The target is a Roadblock/LAMTOR2 domain-containing protein.

Target sequence: MANHIITGLVDGESILSAALCDADGFTIERTSTDFSPNFLHEILDYSDKSDLVTIVGENYSIVISKVETGHIVIIQTPNGGNLGKARMKLSKACKEIVPYL

Starting minibinder: SKAVPISDVPEEQRKDFESFIKTNPPTYTASAEKGGKTRHYKIYQHKYKGEKYALAVDKETGNKYALKVKKFLQ

In silico complex, binder last:
């Protein structure tokens, strides 16, 4: 059932792709096979285990959020899109997914 | 793999990484949030002797870090 929460994030507008990873970085669910940005949180994490990481690339952005279980939800967002809406959906999904993990 | 301070990287590799950072624009930027505080990084994607690296520069401190990665972010 975690899959429904992950696929439900994708709206084709504020969120283009989504993925769920375990604490070790292995992908559990993903909406696209090309979406695997989990390695980059390690650069940003060694300075205090960040709650949320935003990566702005040339073609799109990545937002990474930790779930209280130690899992990670990752979304791909368009540059210049509604980041506030994407972050709100991400935050809600991180809370709603907990029972299924 | 874990990111390491660039000072912990062998001298020839460190010189190559520093040169790349000086002569190339960052590939992307990142921000990391914890407890209401945000840190900002410039990230460089660089190959060295067949291996892929993400090189990070903390915008506030200037500290540099290197992480060996399997894939580059597009």
């Amino acid at each position: 059932m975690a899959n429904h929460i992950i696929t439900g994030l994708v709206d084709g507008e504020s969120i283009l792709s989504a993925a769920l990873c375990d604490a070790d970085g292995f992908t559990i669910e993903r909406t696209s096979t090309d979406f695997s940005p989990n390695f980059l949180h390690e650069i940003l994490d060694y300075s205090d285990k960040s709650d949320l990481v935003t990566i702005v690339g040339e073609n799109y952005s990545i937002v990474i959020s930790k779930v209280e279980t130690g899992h990670i939800v990752i979304i791909q967002t368009p540059n210049g899109g509604n980041l506030g809406k994407a972050r709100m959906k991400l935050s809600k999904a991180c809370k709603e997914i907990v029972p299924y993990l | 793999s874990k990111a390491v301070p660039i000072s912990d990287v062998p001298e020839e590799q460190r010189k190559d990484f520093e040169s790349f950072i000086k002569t190339n624009p960052p590939t992307y930027t990142a921000s990391a949030e914890k407890g209401g505080k945000t840190r900002h990084y410039k990230i460089y994607q660089h190959k060295y002797k067949g291996e892929k690296y993400a090189l990070a520069v903390d915008k506030e401190t200037g500290n540099k870090y290197a992480l060996k990665v399997k894939k580059f972010l597009q």

All structures and effects on binding described here are computed predictions, not measurements.

In the first trial, E33K + L67R, the predicted interaction with the target is weakened. Binder E33 originally forms a salt bridge with target R87, and L67 rests against target I43. The variant has no reliable bound structure, but charge repulsion and a charge placed on a hydrophobic surface are both plausible causes.

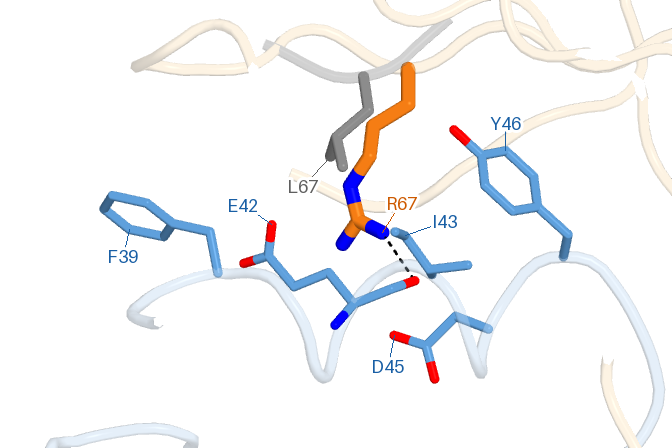
L67R near target F39, E42, I43 and Y46, with the old side chain gray, the new one orange and target residues blue. Only one of the repeated predictions is pictured each time, with dashes for its possible hydrogen bonds; some don't hold up in repeat predictions, and the text doesn't count them.

K52Y appears to have little effect on predicted binding. Neither side chain keeps contact with the target from this spot on the binder's third strand. A backbone hydrogen bond appears between binder A54 and target Y46 without evident benefit, and the starting design stays.

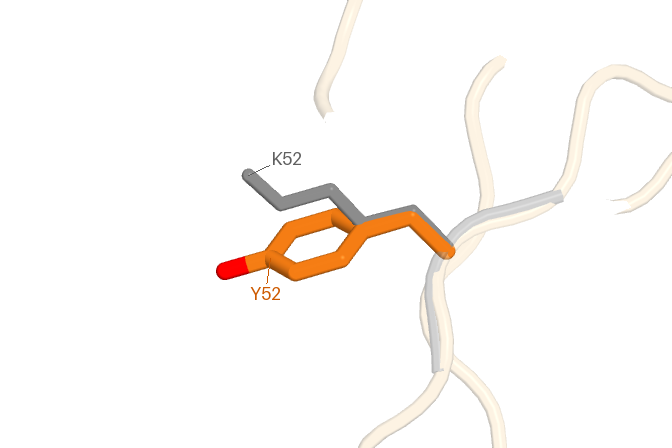
K52Y, with the old binder laid onto the new pose and no target residue close enough to draw.

For A3V + D58K, predicted affinity improves greatly. Valine keeps the binder loop against target helix residues I43 and Y46 and also reaches E42. K58 forms a salt bridge with target D48, where aspartate had no steady contact, and binder R39 now pairs with D48 too. Fuller packing and complementary charge could each contribute, and both mutations carry forward.

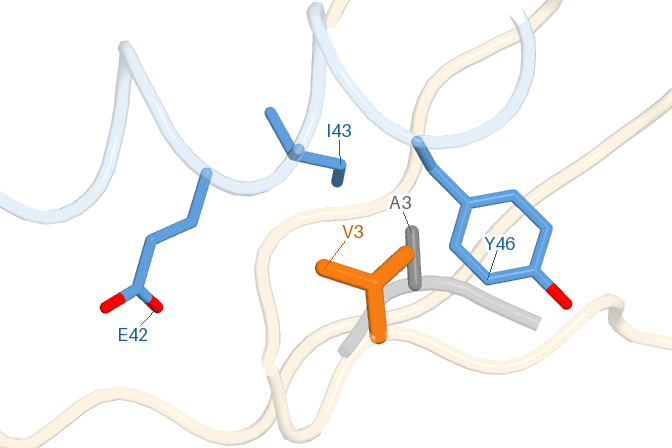
A3V beside target E42, I43 and Y46.

Think of A54I + V69T as neutral for predicted binding. On the third strand, isoleucine extends alanine's contact with target F39 to L40 and I43, while the polar threonine nearly loses the loop's contact with F39. A gain and a loss may cancel, and neither mutation is kept.

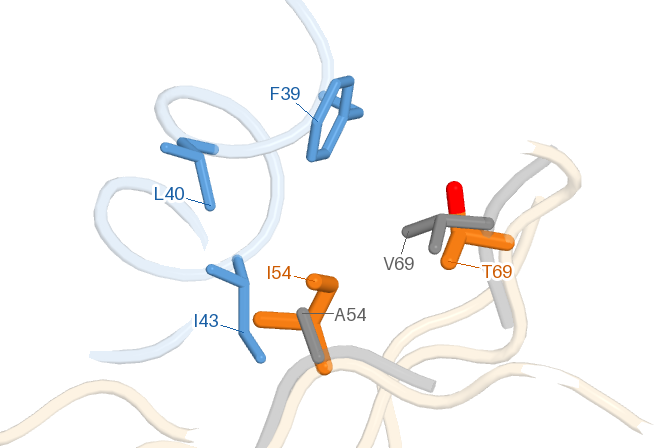
A54I + V69T beside target F39, L40 and I43.

In the V3L + A56F variant, the modelled interaction is weakened. Leucine retains target Y46 but loses E42 and I43, and binder P5 also leaves Y46. Phenylalanine adds target F39 to alanine's contact with I43, yet binder Y41 loses target L44. The added bulk may unsettle the fit against the helix.

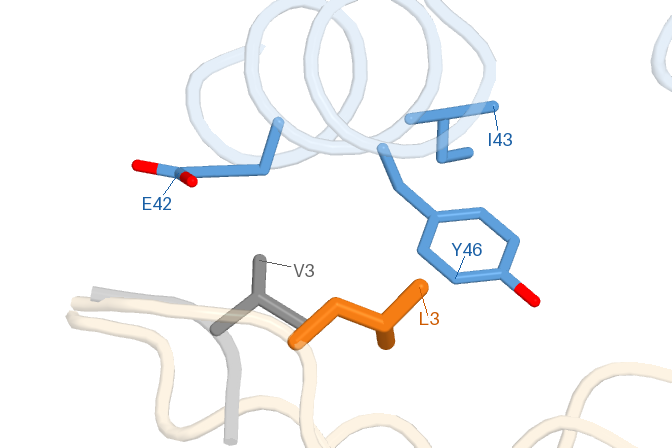
V3L near target E42, I43 and Y46.

S31Y + L67W is predicted to impair binding. Tyrosine keeps the first strand's backbone hydrogen bond with target T54 and also leans on that residue. Tryptophan trades target F39 for E42, while binder V3 loses target I43. The large ring may fit poorly, though this trial cannot separate the mutations.

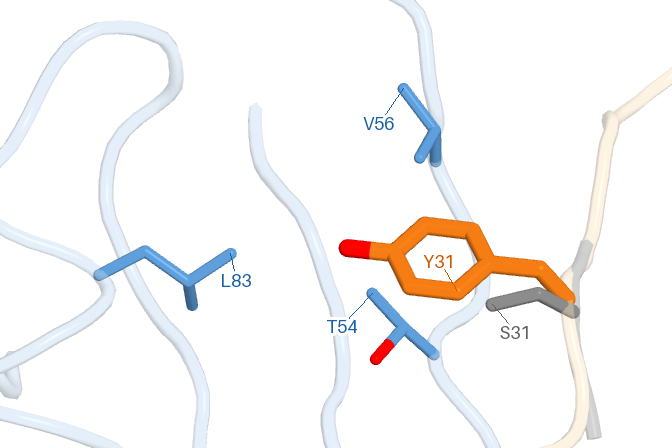
S31Y near target T54, V56 and L83.

For A30S + Y41I, computed affinity declines sharply. Serine keeps alanine's contact with target I55, reaches L44 and hydrogen bonds to the T54 backbone. Isoleucine, like tyrosine, touches target L44 from the second strand. These contacts do not explain the drop, though burying a hydroxyl or removing an aromatic ring could be costly.

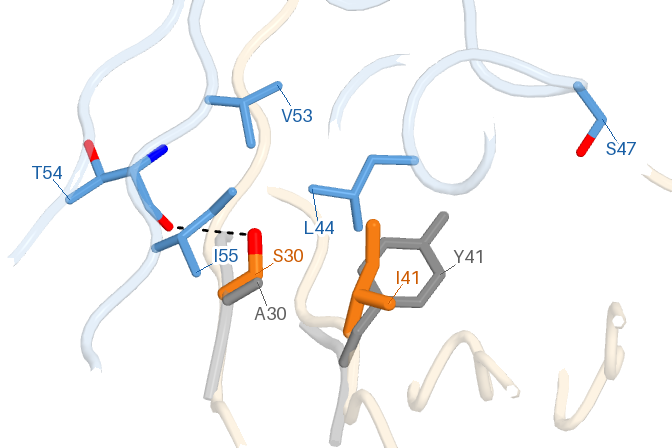
A30S + Y41I near target L44, S47, T54 and I55.

Think of L73I as a large downgrade to predicted binding. Leucine in the binder's tail lies against target F39 and L40, whereas isoleucine meets L40 and I55. Binder K58 also loses its salt bridge to target D48, and V3 loses target E42. With size unchanged, the branching of the side chain seems to matter.

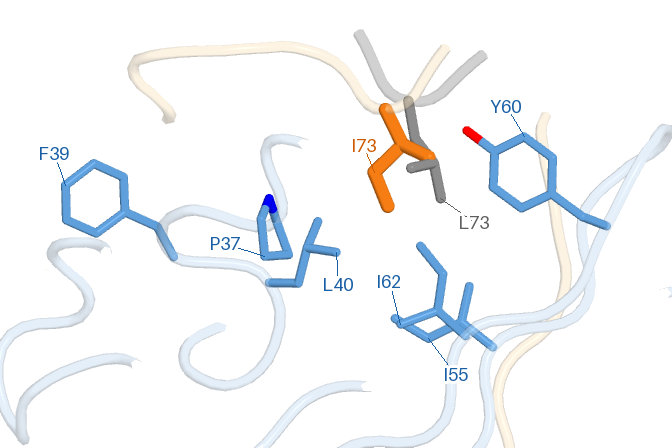
L73I among target F39, L40, I55 and Y60.

In the V3L + A56V variant, the predicted interaction is weakened. Leucine again keeps only target Y46, and valine gives up alanine's contact with target I43. The same losses at position 3 with different partners cast suspicion on V3L, although both trials also enlarge A56.

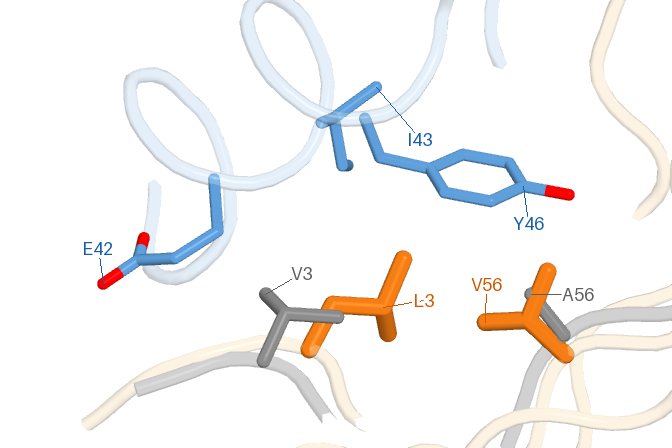
V3L + A56V near target E42, I43 and Y46.

S1R + L67P appears to impair modelled binding. Serine only grazes target E42, and arginine finds no lasting partner. Proline loses leucine's contacts with target F39 and I43 and merely brushes Y46. Lacking a backbone NH, it may also disturb the binder's fourth strand.

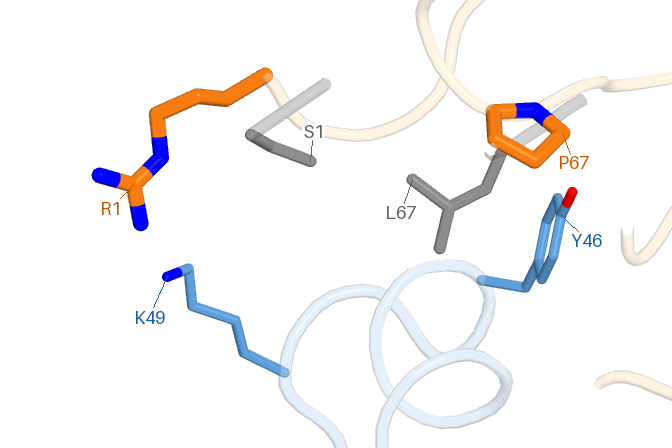
S1R + L67P with target Y46 and K49, the old binder laid onto the new pose.

For A32L + I43K, predicted affinity declines steeply. Binder A32 sits close to target S50, L52 and V53, and the binder's I43 rests on target L44. The variant cannot be placed reliably, so crowding by leucine and burial of lysine's charge remain inferences.

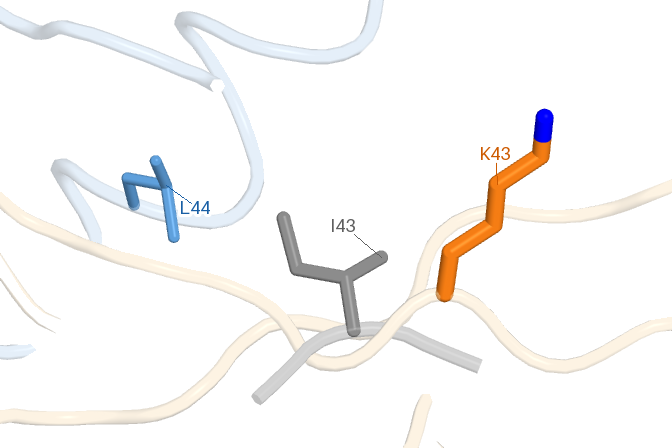
Binder I43K beside target L44, with the variant laid onto the earlier design's pose.

Think of L67F as a downgrade to predicted binding. Like tryptophan, phenylalanine keeps target I43 but exchanges F39 for E42, and binder A56 loses target I43. This lone mutation suggests that leucine fits the helix surface better than a flat ring does.

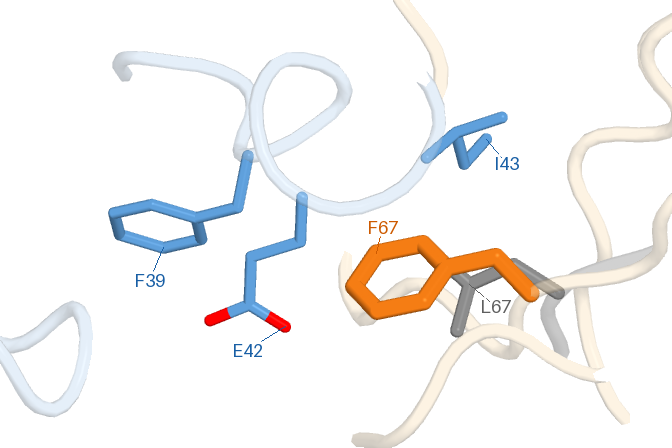
L67F beside target F39, E42 and I43.

In the T29V variant, the predicted interaction is strengthened. Both residues hydrogen bond with target V56, backbone to backbone. The new contacts arise elsewhere, as binder Y41 hydrogen bonds to target S47 and D48. Replacing a hydroxyl with a methyl preserves the branched shape that suits a strand and may subtly reseat the sheet. This becomes the best design so far.

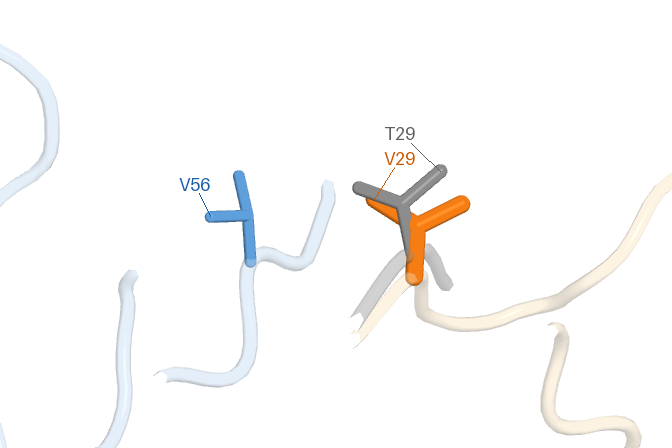
T29V beside target V56.

Y28F + S31A appears to improve computed binding. Each mutation removes a hydroxyl from the first strand. The ring still lies along target I55, V56 and G57, position 31 keeps its backbone pairing with target T54, and binder A32 now settles against target V53. A less polar strand may be easier to bury. Both mutations carry forward, their separate contributions unknown.

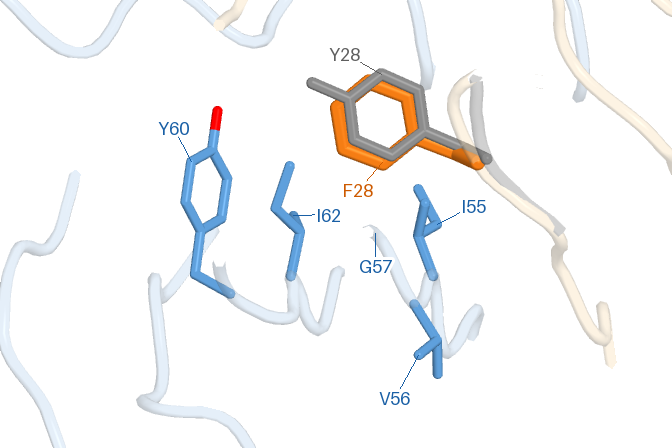
Y28F among target I55, V56, G57, Y60 and I62.

For V3A + F28Y, modelled affinity declines sharply. Alanine loses target E42, while tyrosine keeps the same partners as phenylalanine. Binder A32 also leaves target V53, and Y41 leaves target S47. Both mutations restore starting residues, so the result agrees with the earlier gains without showing which matters more.

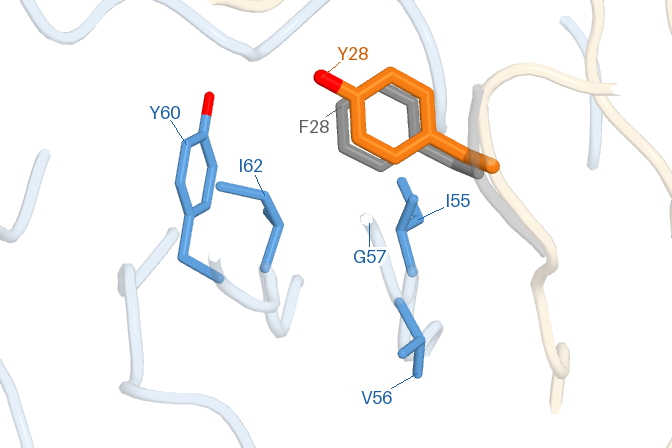
F28Y among target I55, V56, G57, Y60 and I62.

Think of K2R + V69Y as a predicted downgrade to binding. Where lysine hardly reaches target E42, arginine makes a salt bridge and a backbone hydrogen bond. Tyrosine keeps valine's contact with target F39, but binder P5 loses target Y46. The new polar contacts may be too exposed to offset a poorer fit.

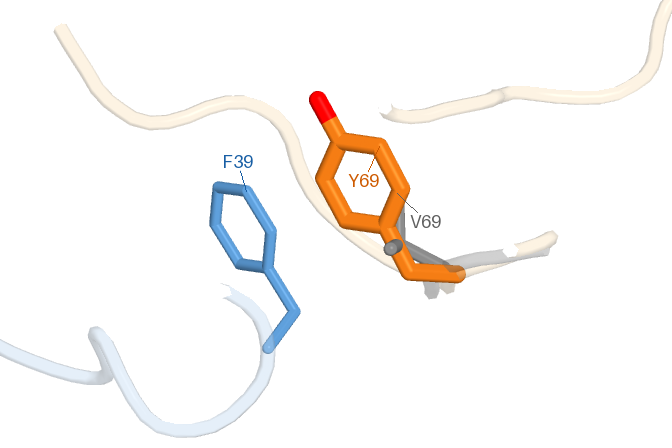
V69Y beside target F39.

In the A32I + Y41L variant, the computed interaction is greatly weakened. Isoleucine reaches beyond target V53 to L44 and S50. Leucine keeps target L44 but cannot make tyrosine's hydrogen bonds to S47 and D48. Binder F28, I43 and Y65 also lose packing, so both crowding and lost hydrogen bonds are plausible causes.

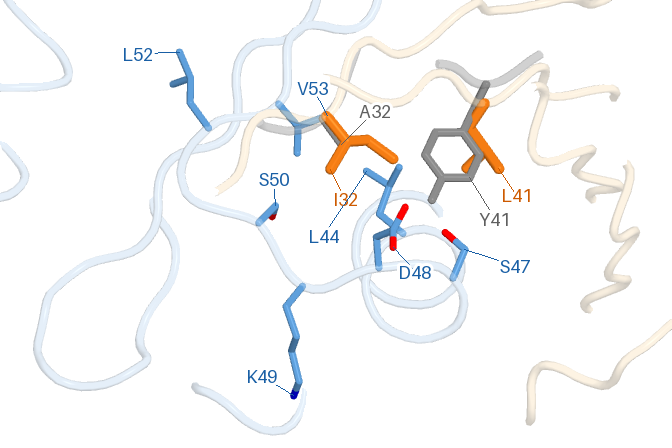
A32I + Y41L near target L44, S47, D48, S50 and V53.

K2H appears to leave predicted binding about the same. Histidine replaces lysine's glancing contact with target E42 with a backbone hydrogen bond, which may count for little so near the chain's end. The mutation is not kept.

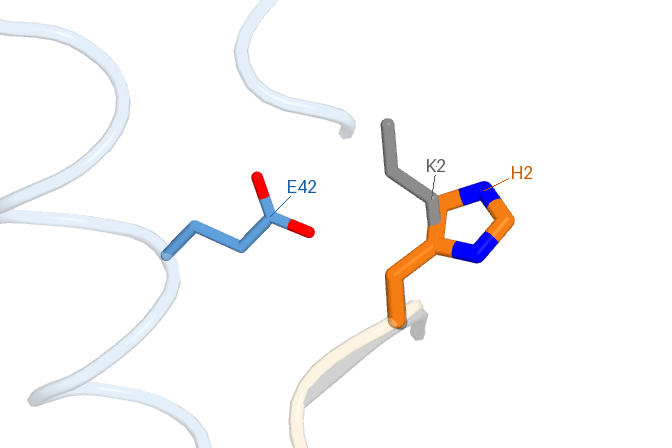
K2H beside target E42.

The best design overall carries A3V + Y28F + T29V + S31A + D58K. It has a confidently modelled interface and is predicted to bind far better than the start.

Final sequence: SKVVPISDVPEEQRKDFESFIKTNPPTFVAAAEKGGKTRHYKIYQHKYKGEKYALAVKKETGNKYALKVKKFLQ

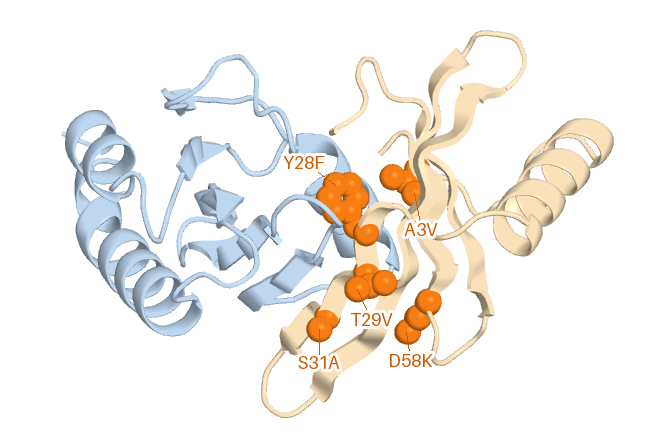
The final complex, with the target pale blue, the binder pale orange and side chains that differ from the start as orange spheres.

The predictions favor a binder whose first strand pairs with the target's backbone at D51, L52, T54 and V56, through binder positions 29, 31 and 33. That strand does best with nonpolar side chains along its middle: phenylalanine at 28, valine at 29 and small alanines from 30 to 32.

Against the target's helical patch of F39, L40, I43, L44 and Y46, they favor hydrophobic residues of particular shapes: binder V3, I43, L67 and L73, with a small A56. The evidence is most direct for the leucines, each of which was changed alone. Binder Y41 combines a ring against target L44 with hydrogen bonds to S47 and D48. Positive side chains meet the acidic edge, with binder R39 and K58 at target D48, and binder K34 at target D51.

The predictions disfavor phenylalanine at binder position 67 and isoleucine at 73. Paired mutations also caution against other replacements of L67, leucine at 3, extra bulk at 32 or 56, lysine at 33 or 43, and an aliphatic residue at 41. Added contacts often bring no predicted gain when existing packing is lost elsewhere.